# A nanobody against CutA, side chain by side chain

The target is the divalent-cation tolerance protein CutA from a Euryarchaeota archaeon. The site is a patch of loops bordered by strands and helices, and the binder is a 117-residue nanobody.

Target sequence: MSGQICIIKTTLPGDWLEAEVGAFSQQMLDAGAACVQHSAIRSVYRWEGEVTSSPEWDLQLKIAVSKLQIILTALHQYHPYDTPQIVWTIADSTDEYSEWVSRSTVE

Starting nanobody: QWQLVESGGGLVQAGGSLRLSCTASGFAVSKRHIGWYRQTAGNEREWVAFINSKALIHYADSVKGRFTISRDNAKNTVYLQMNSLKPEDTAVYYCAAYSSPQPFSSWGQGTPVTVSS

Backbone model:
Amino acid sequence: MSGQICIIKTTLPGDWLEAEVGAFSQQMLDAGAACVQHSAIRSVYRWEGEVTSSPEWDLQLKIAVSKLQIILTALHQYHPYDTPQIVWTIADSTDEYSEWVSRSTVE
Amino acid sequence: QWQLVESGGGLVQAGGSLRLSCTASGFAVSKRHIGWYRQTAGNEREWVAFINSKALIHYADSVKGRFTISRDNAKNTVYLQMNSLKPEDTAVYYCAAYSSPQPFSSWGQGTPVTVSS
């Protein structure tokens, strides 16, 4: 039997420093996320009629499904964007990993 | 095109006060997360405070109780009132706003603040 976790994806401004991304990540851990991973990406989009590319940080939060509303509240409180990307999915996981994720959010 | 211009920096004695202004063009400050940051030479930038579109306000622990952020929507300006200034508050102060969902950013040029002991 596989366990389930929730994976939340968001982005942060690419001109933020590692320390600023780290501070944001710590806020998510304090709110109950088990793990926050980040990587540098570029986002391509249309702006004022032109295709534009901007640097961003891609963030992925691993959370217990039961913590979704608490983490969404923290994301809306601390996020530097007014309309941030906040997208999530429920994923199957190995039992050991999903148990670890659940223990990390018991607090 | 989004622009931010800081003003109000200067030289002040410890214990004194300054009010910084961040005036925006190209967007309404009432609809965006506006952050204040500061930086000293040779160090990483430090977040100071923000106000968001819902008027939620947060301060860094180092300035809480001494600094106050506010917003005047008619002037499209965000203020940082800095009271009880200390020499360690000496820095260039910047404001920033971030577009979403199109993720570009706008930063002001910075306004220098010097607090003498």

Numbering runs sequentially along each chain and follows no antibody scheme. The site includes the target's D15–L17 and H79–P84 loops, helix residues Q77 and Y78, and strand residues Y45 and W47.

All structures and outcomes here come from computation, not measurement. Each variant is made from the best design so far, the incumbent, and compared with it.

## The serines facing the target's aspartates

Does S53R/S105R make this a weaker binder? The nanobody's S53, in CDR2, hydrogen-bonds to target D82, and its S105, in CDR3, to target D15.

Yes, it is predicted to be far weaker, and the starting design stays. No reliable complex emerges. Arginine can pair with aspartate, but one or both long side chains may be badly placed to replace a short serine's bond.

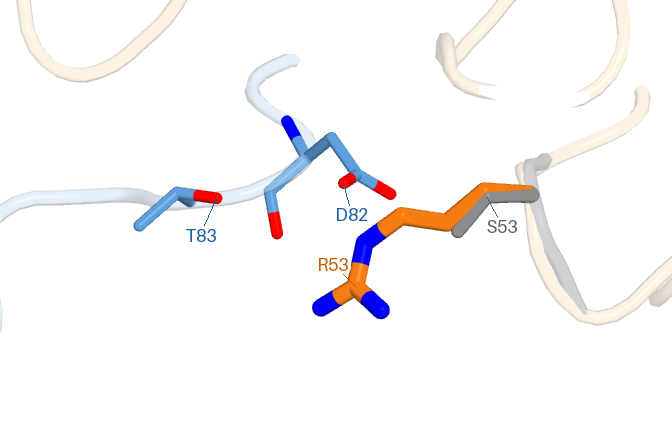
S53R near target D82 and T83, overlaid on the earlier pose, with the old side chain gray, the new one orange and target residues blue. Here and below, any dashes link polar atoms that lie close in one sampled model; some don't hold up in repeat predictions, and the text doesn't count them.

Does S105N alone compromise recognition of the target? It trades the serine bonded to target D15 for another neutral, polar residue.

Yes, predicted recognition suffers badly, and the mutation is dropped. The nanobody cannot be placed with confidence. Since asparagine also donates hydrogen bonds, the exact position of the serine hydroxyl probably matters.

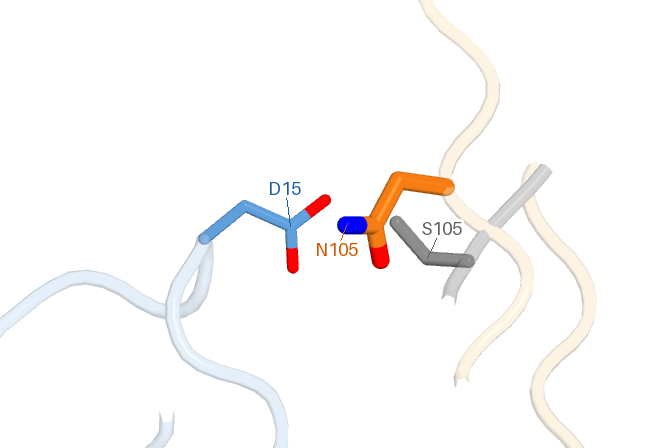
S105N beside target D15.

## Along the target's H76–T83 stretch

Would H33Y/S100G tighten or loosen the grip? In CDR1, H33 rests on target P80 and bonds to the backbone of H79. In CDR3, S100 lies against target Y81 and T83 and bonds to the backbone of D82 and T83.

It is predicted to tighten it, and this variant becomes the incumbent. Y33 sits against target W16 and P80, while G100 uses its own backbone to bond to target D82 and T83. Elsewhere, binder R32 gains a salt bridge to target D82 and binder N52 a bond to the target's Q77 backbone, though some contacts go, including binder S53's bond. Glycine may let the backbones fit together better, and tyrosine offers a broader ring, but their contributions cannot be separated.

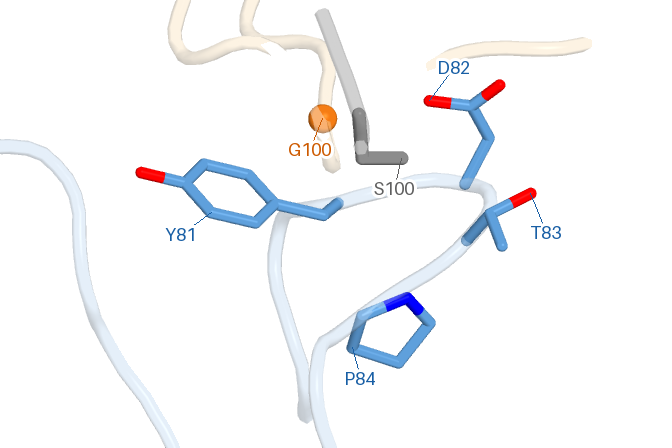
S100G beside target Y81, D82, T83 and P84.

Is K54M/S99L an upgrade? K54, in CDR2, hydrogen-bonds to the backbone of target H76, and S99, in CDR3, to target D82.

No, it is a steep predicted downgrade, with no dependable pose. Both mutations put a nonpolar side chain where a hydrogen-bond donor stood, which may leave polar target groups without partners.

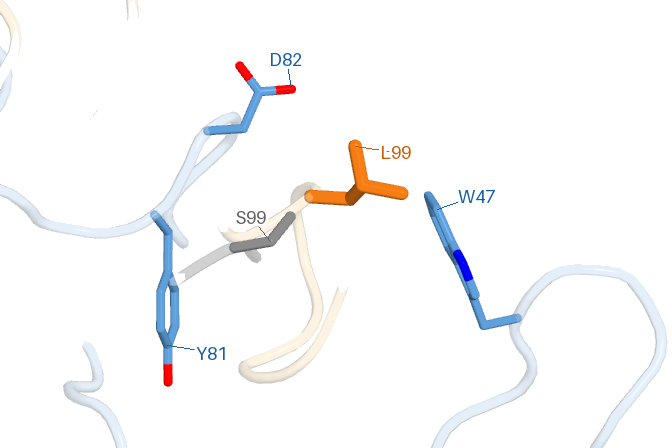
S99L with target W47, Y81 and D82.

Might L56V weaken binding? This CDR2 leucine leans on target Q77 and Y78.

No, modelled binding is in fact stronger, and V56 is carried forward. Valine keeps the contact with target Q77 and gives up Y78. Binder Y33 shifts from target W16 to H79, and framework Y37 leaves target E20. A shorter side chain may sit more easily against the helix, although the contacts do not clearly explain the gain.

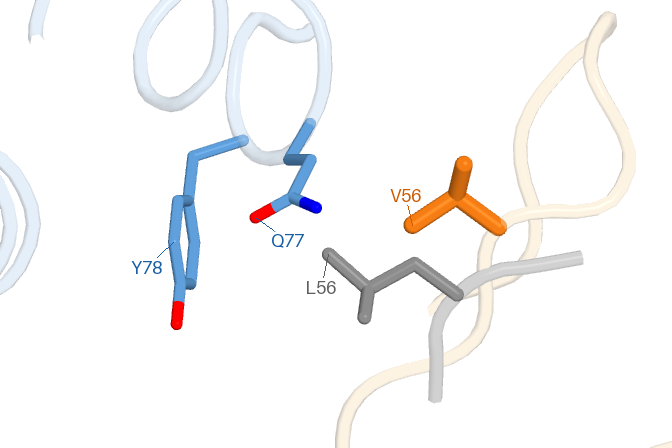
L56V against target Q77 and Y78.

Does Y33N/S99G compromise recognition? Binder Y33 now covers target H79 and P80, while binder S99 only grazes target P80, Y81 and D82.

Yes, severely in the prediction, which finds no convincing complex. Asparagine removes a ring from the target's proline, and glycine may make CDR3 too flexible. Either could account for the loss.

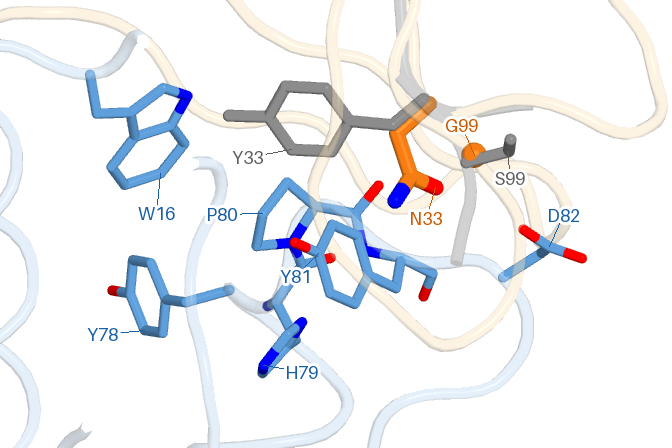
Y33N/S99G overlaid on the earlier pose, near target W16 and Y78 through D82.

## CDR3 and the neighbouring loops

Would K31S/Y98M tighten or loosen the hold on CutA? K31, in CDR1, hardly reaches target D82. Y98, in CDR3, nestles against target P13, D15 and W16 and hydrogen-bonds to D15.

It is expected to loosen it greatly, and the binder's position becomes uncertain. Methionine has neither tyrosine's ring nor its hydroxyl, so Y98M is the likelier cause, though it is not tested alone.

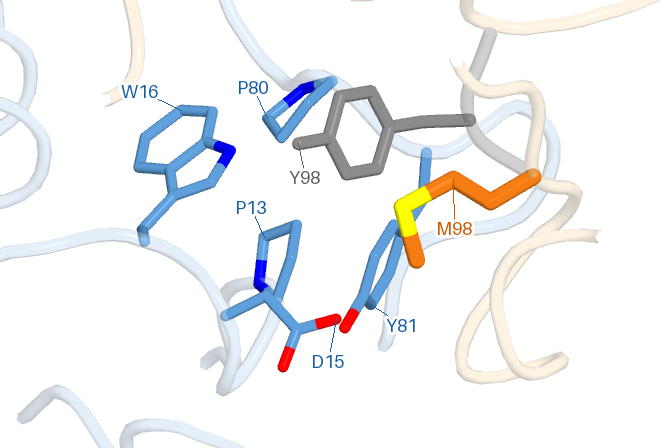
Y98M among target P13, D15, W16, P80 and Y81.

Is G100L an upgrade? This binder glycine makes backbone hydrogen bonds with target D82 and T83.

No, it is computed to be a major downgrade, without a trustworthy pose. Backbone pairing needs a close approach, which the original serine seems to allow but a bulky leucine probably obstructs.

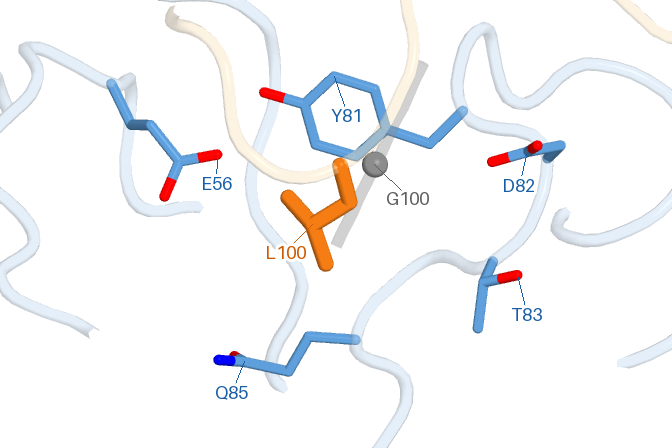
G100L with target E56, Y81, D82, T83 and Q85.

Is the nanobody a weaker binder with Y33W/S99R? Its Y33 lies on target H79 and P80, and its S99 skims target P80 through D82.

Yes, much weaker by prediction, and no clear binding arrangement appears. Tryptophan may be too wide for the tyrosine's place, or arginine too large for the serine's.

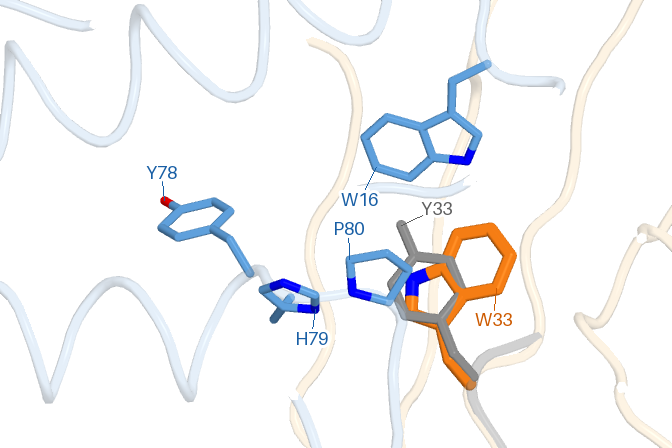
Y33W overlaid on the earlier pose, with target W16, Y78, H79 and P80.

Does K54Y/S105R compromise recognition? Binder K54 now only brushes target H76, while binder S105 still bonds to target D15.

Yes, computed recognition falls sharply, leaving no credible pose to inspect. S105R has now fared badly alongside two different mutations, which points to the lost serine without clearing K54Y.

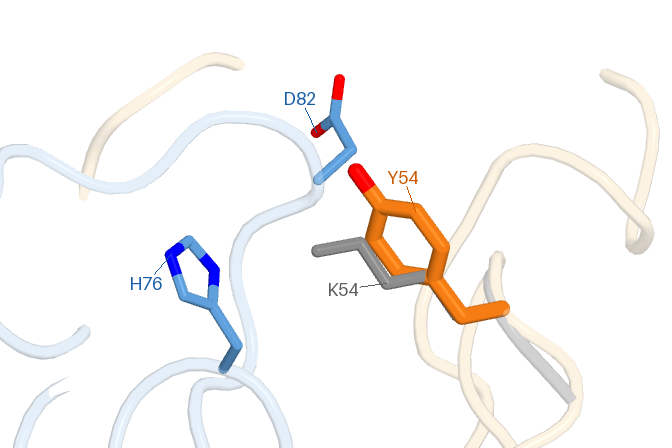
K54Y overlaid on the earlier pose, near target H76 and D82.

Would F50Y/P103Y tighten or loosen the grip? F50, in CDR2, meets target Y78, and P103, in CDR3, rests on the target's strands at Y45, S54 and E56.

It loosens the predicted grip considerably. Y50 still meets target Y78. Y103 contacts target P13, S54, E56 and Y81, hydrogen-bonds to D15, and bonds through its backbone to Y45. These plausible contacts do not explain the loss. Possibly the loop misses proline's rigidity, or the new hydroxyl at position 50 is costly to bury.

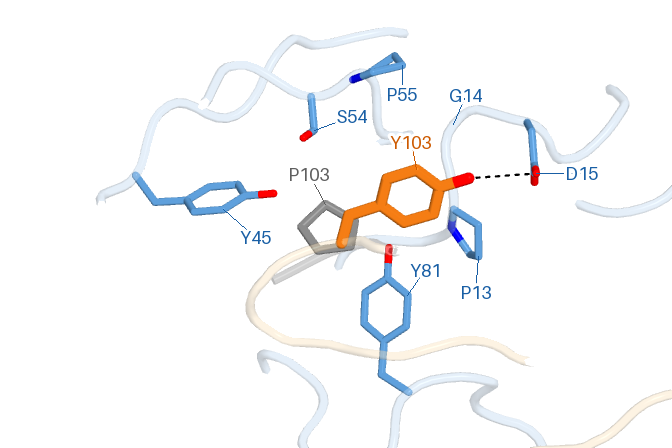
P103Y amid target P13, D15, Y45, S54 and Y81.

Is R32Y/Q102P an upgrade? R32, in CDR1, forms a salt bridge with target D82, and Q102, in CDR3, lies across target Y45 and W47.

Yes, it is a predicted upgrade and the new incumbent. Y32 rests against target D82, and P102 keeps the glutamine's aromatic partners. Binder G100 adds a backbone-to-backbone bond with target D82, while framework W107 loses its bond to target D15. Proline suits aromatic faces and may stiffen CDR3 in a useful shape, but the gain belongs to the pair.

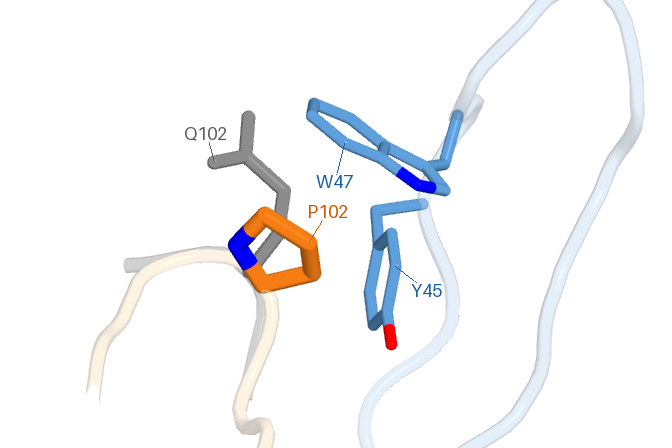
Q102P against target Y45 and W47.

## Around target Y78 and the aspartate loops

Does H58Y/S99E make for a weaker binder? H58, in CDR2, sits against target Y78, and binder S99 remains at the fringe of target P80 through D82.

Yes, a far weaker one in the model. Y58 touches target A23 instead, and E99 makes only glancing contact. Framework E44 and R45 leave target L17, and R45 loses its salt bridge to target E20, which now meets binder Y37 and W47. The nanobody seems to have shifted, perhaps through crowding at position 58 or repulsion between E99 and target D82.

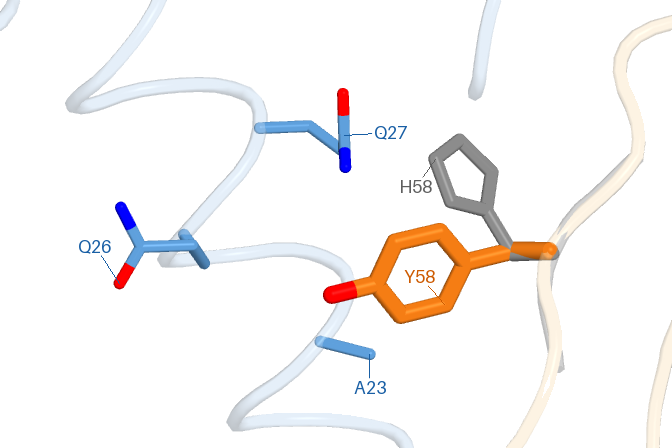
H58Y with the old binder overlaid on the new pose, near target A23, Q26 and Q27.

Does K54E/S99D compromise recognition? Both binder residues touch lightly, K54 at target H76 and S99 around target D82.

Yes, predicted recognition is heavily compromised, and the complex is left unresolved. Added negative charge near target D82 is a plausible cause. However, replacements of S99 with very different chemistry also appear in poor variants, so serine's particular fit may matter more than charge.

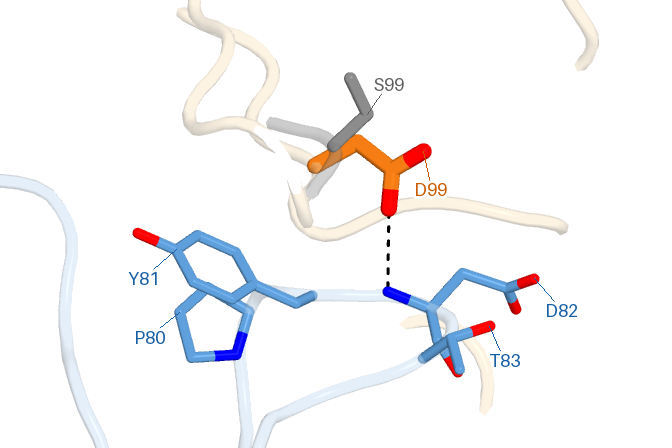
S99D beside target P80, Y81, D82 and T83.

Would P101Q tighten or loosen the hold? This CDR3 proline presses against target T83.

It loosens the modelled hold markedly. Q101 still touches T83 and bonds to its backbone, and binder W107 regains its bond to target D15. But binder G100 loses its backbone pairing with target D82 and T83, and binder Y98 no longer packs against target D15. Proline probably holds the neighbouring glycine in position.

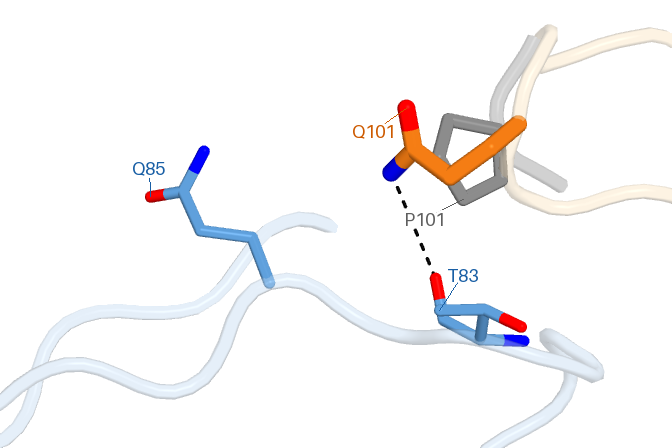
P101Q near target T83 and Q85.

Is Y32N/S105F an upgrade? Binder Y32 rests on target D82, and binder S105 hydrogen-bonds to target D15.

No, it is a predicted downgrade. N32 has no lasting contact, and F105 lies against target D15 without bonding to it, while framework R45 and W107 gain polar contacts with that aspartate. A large residue can evidently fit at position 105, so the lost hydroxyl, the lost ring at position 32, or both are likelier causes than size alone.

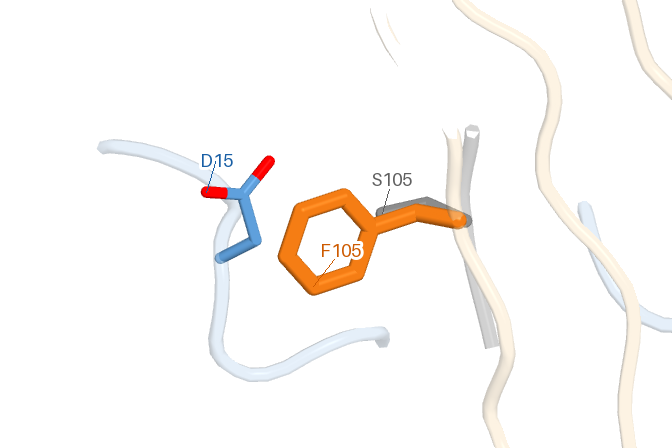
S105F beside target D15.

Could F50L make the nanobody a weaker binder? Its phenylalanine contacts target Y78.

Yes, it is computed to be weaker, so F50 stays. Leucine finds no steady partner on the target, which suggests that the ring's reach and shape matter beyond its hydrophobicity.

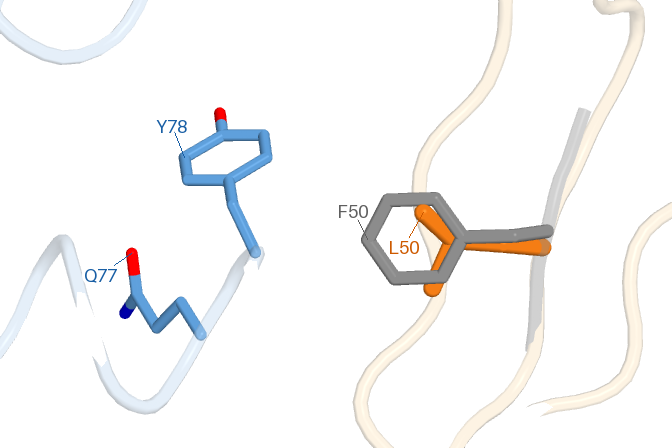
F50L near target Q77 and Y78.

Does Y33F compromise recognition? It removes the hydroxyl from the binder ring that covers target H79 and P80.

No, predicted recognition is about the same, and the incumbent stays. F33 contacts target W16 and P80, and binder P101 picks up target Y45. The ring appears to do the work, with little owed to the hydroxyl.

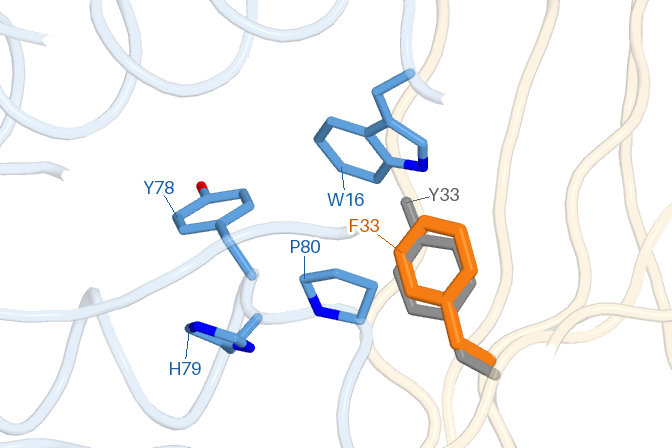
Y33F among target W16, Y78, H79 and P80.

## The interface as a whole

The best design combines H33Y/S100G, L56V and R32Y/Q102P. It is predicted to bind far better than the start, and its interface is modelled with confidence.

Final nanobody: QWQLVESGGGLVQAGGSLRLSCTASGFAVSKYYIGWYRQTAGNEREWVAFINSKAVIHYADSVKGRFTISRDNAKNTVYLQMNSLKPEDTAVYYCAAYSGPPPFSSWGQGTPVTVSS

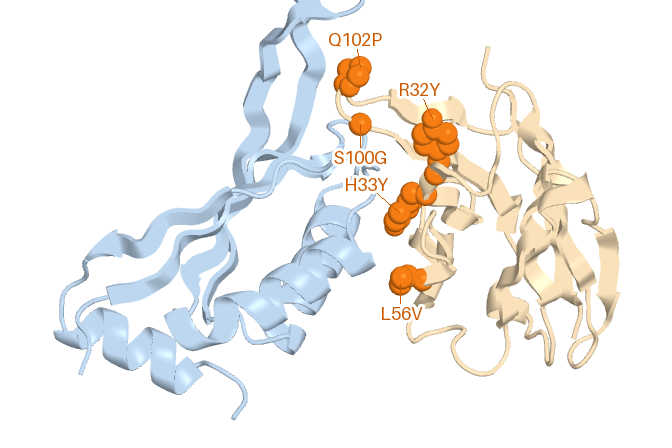
The whole final complex, with the target pale blue, the binder pale orange and the side chains that differ from the start as orange spheres.

What does CutA want from a binder? The predictions favor a CDR3 that pairs backbone to backbone with target D82 and T83, using glycine at 100 and proline at 101. Prolines at 102 and 103 cover the target's strand surface around Y45 and W47, while tyrosine at 98 and serine at 105 hydrogen-bond to target D15.

Outside CDR3, they favor tyrosine or phenylalanine at 33 over target P80, phenylalanine at 50 against target Y78, and valine rather than leucine at 56. The best design also sets its Y32 on target D82, its H58 on target Y78, and framework E44 and R45 against target L17.

They disfavor bulk at 100, loss of the proline at 101 or the ring at 50, and replacement of serine 105. Serine 99 also looks best left alone, although it is only changed alongside other positions. Neither an arginine near a target aspartate nor a longer list of contacts is enough to improve predicted binding.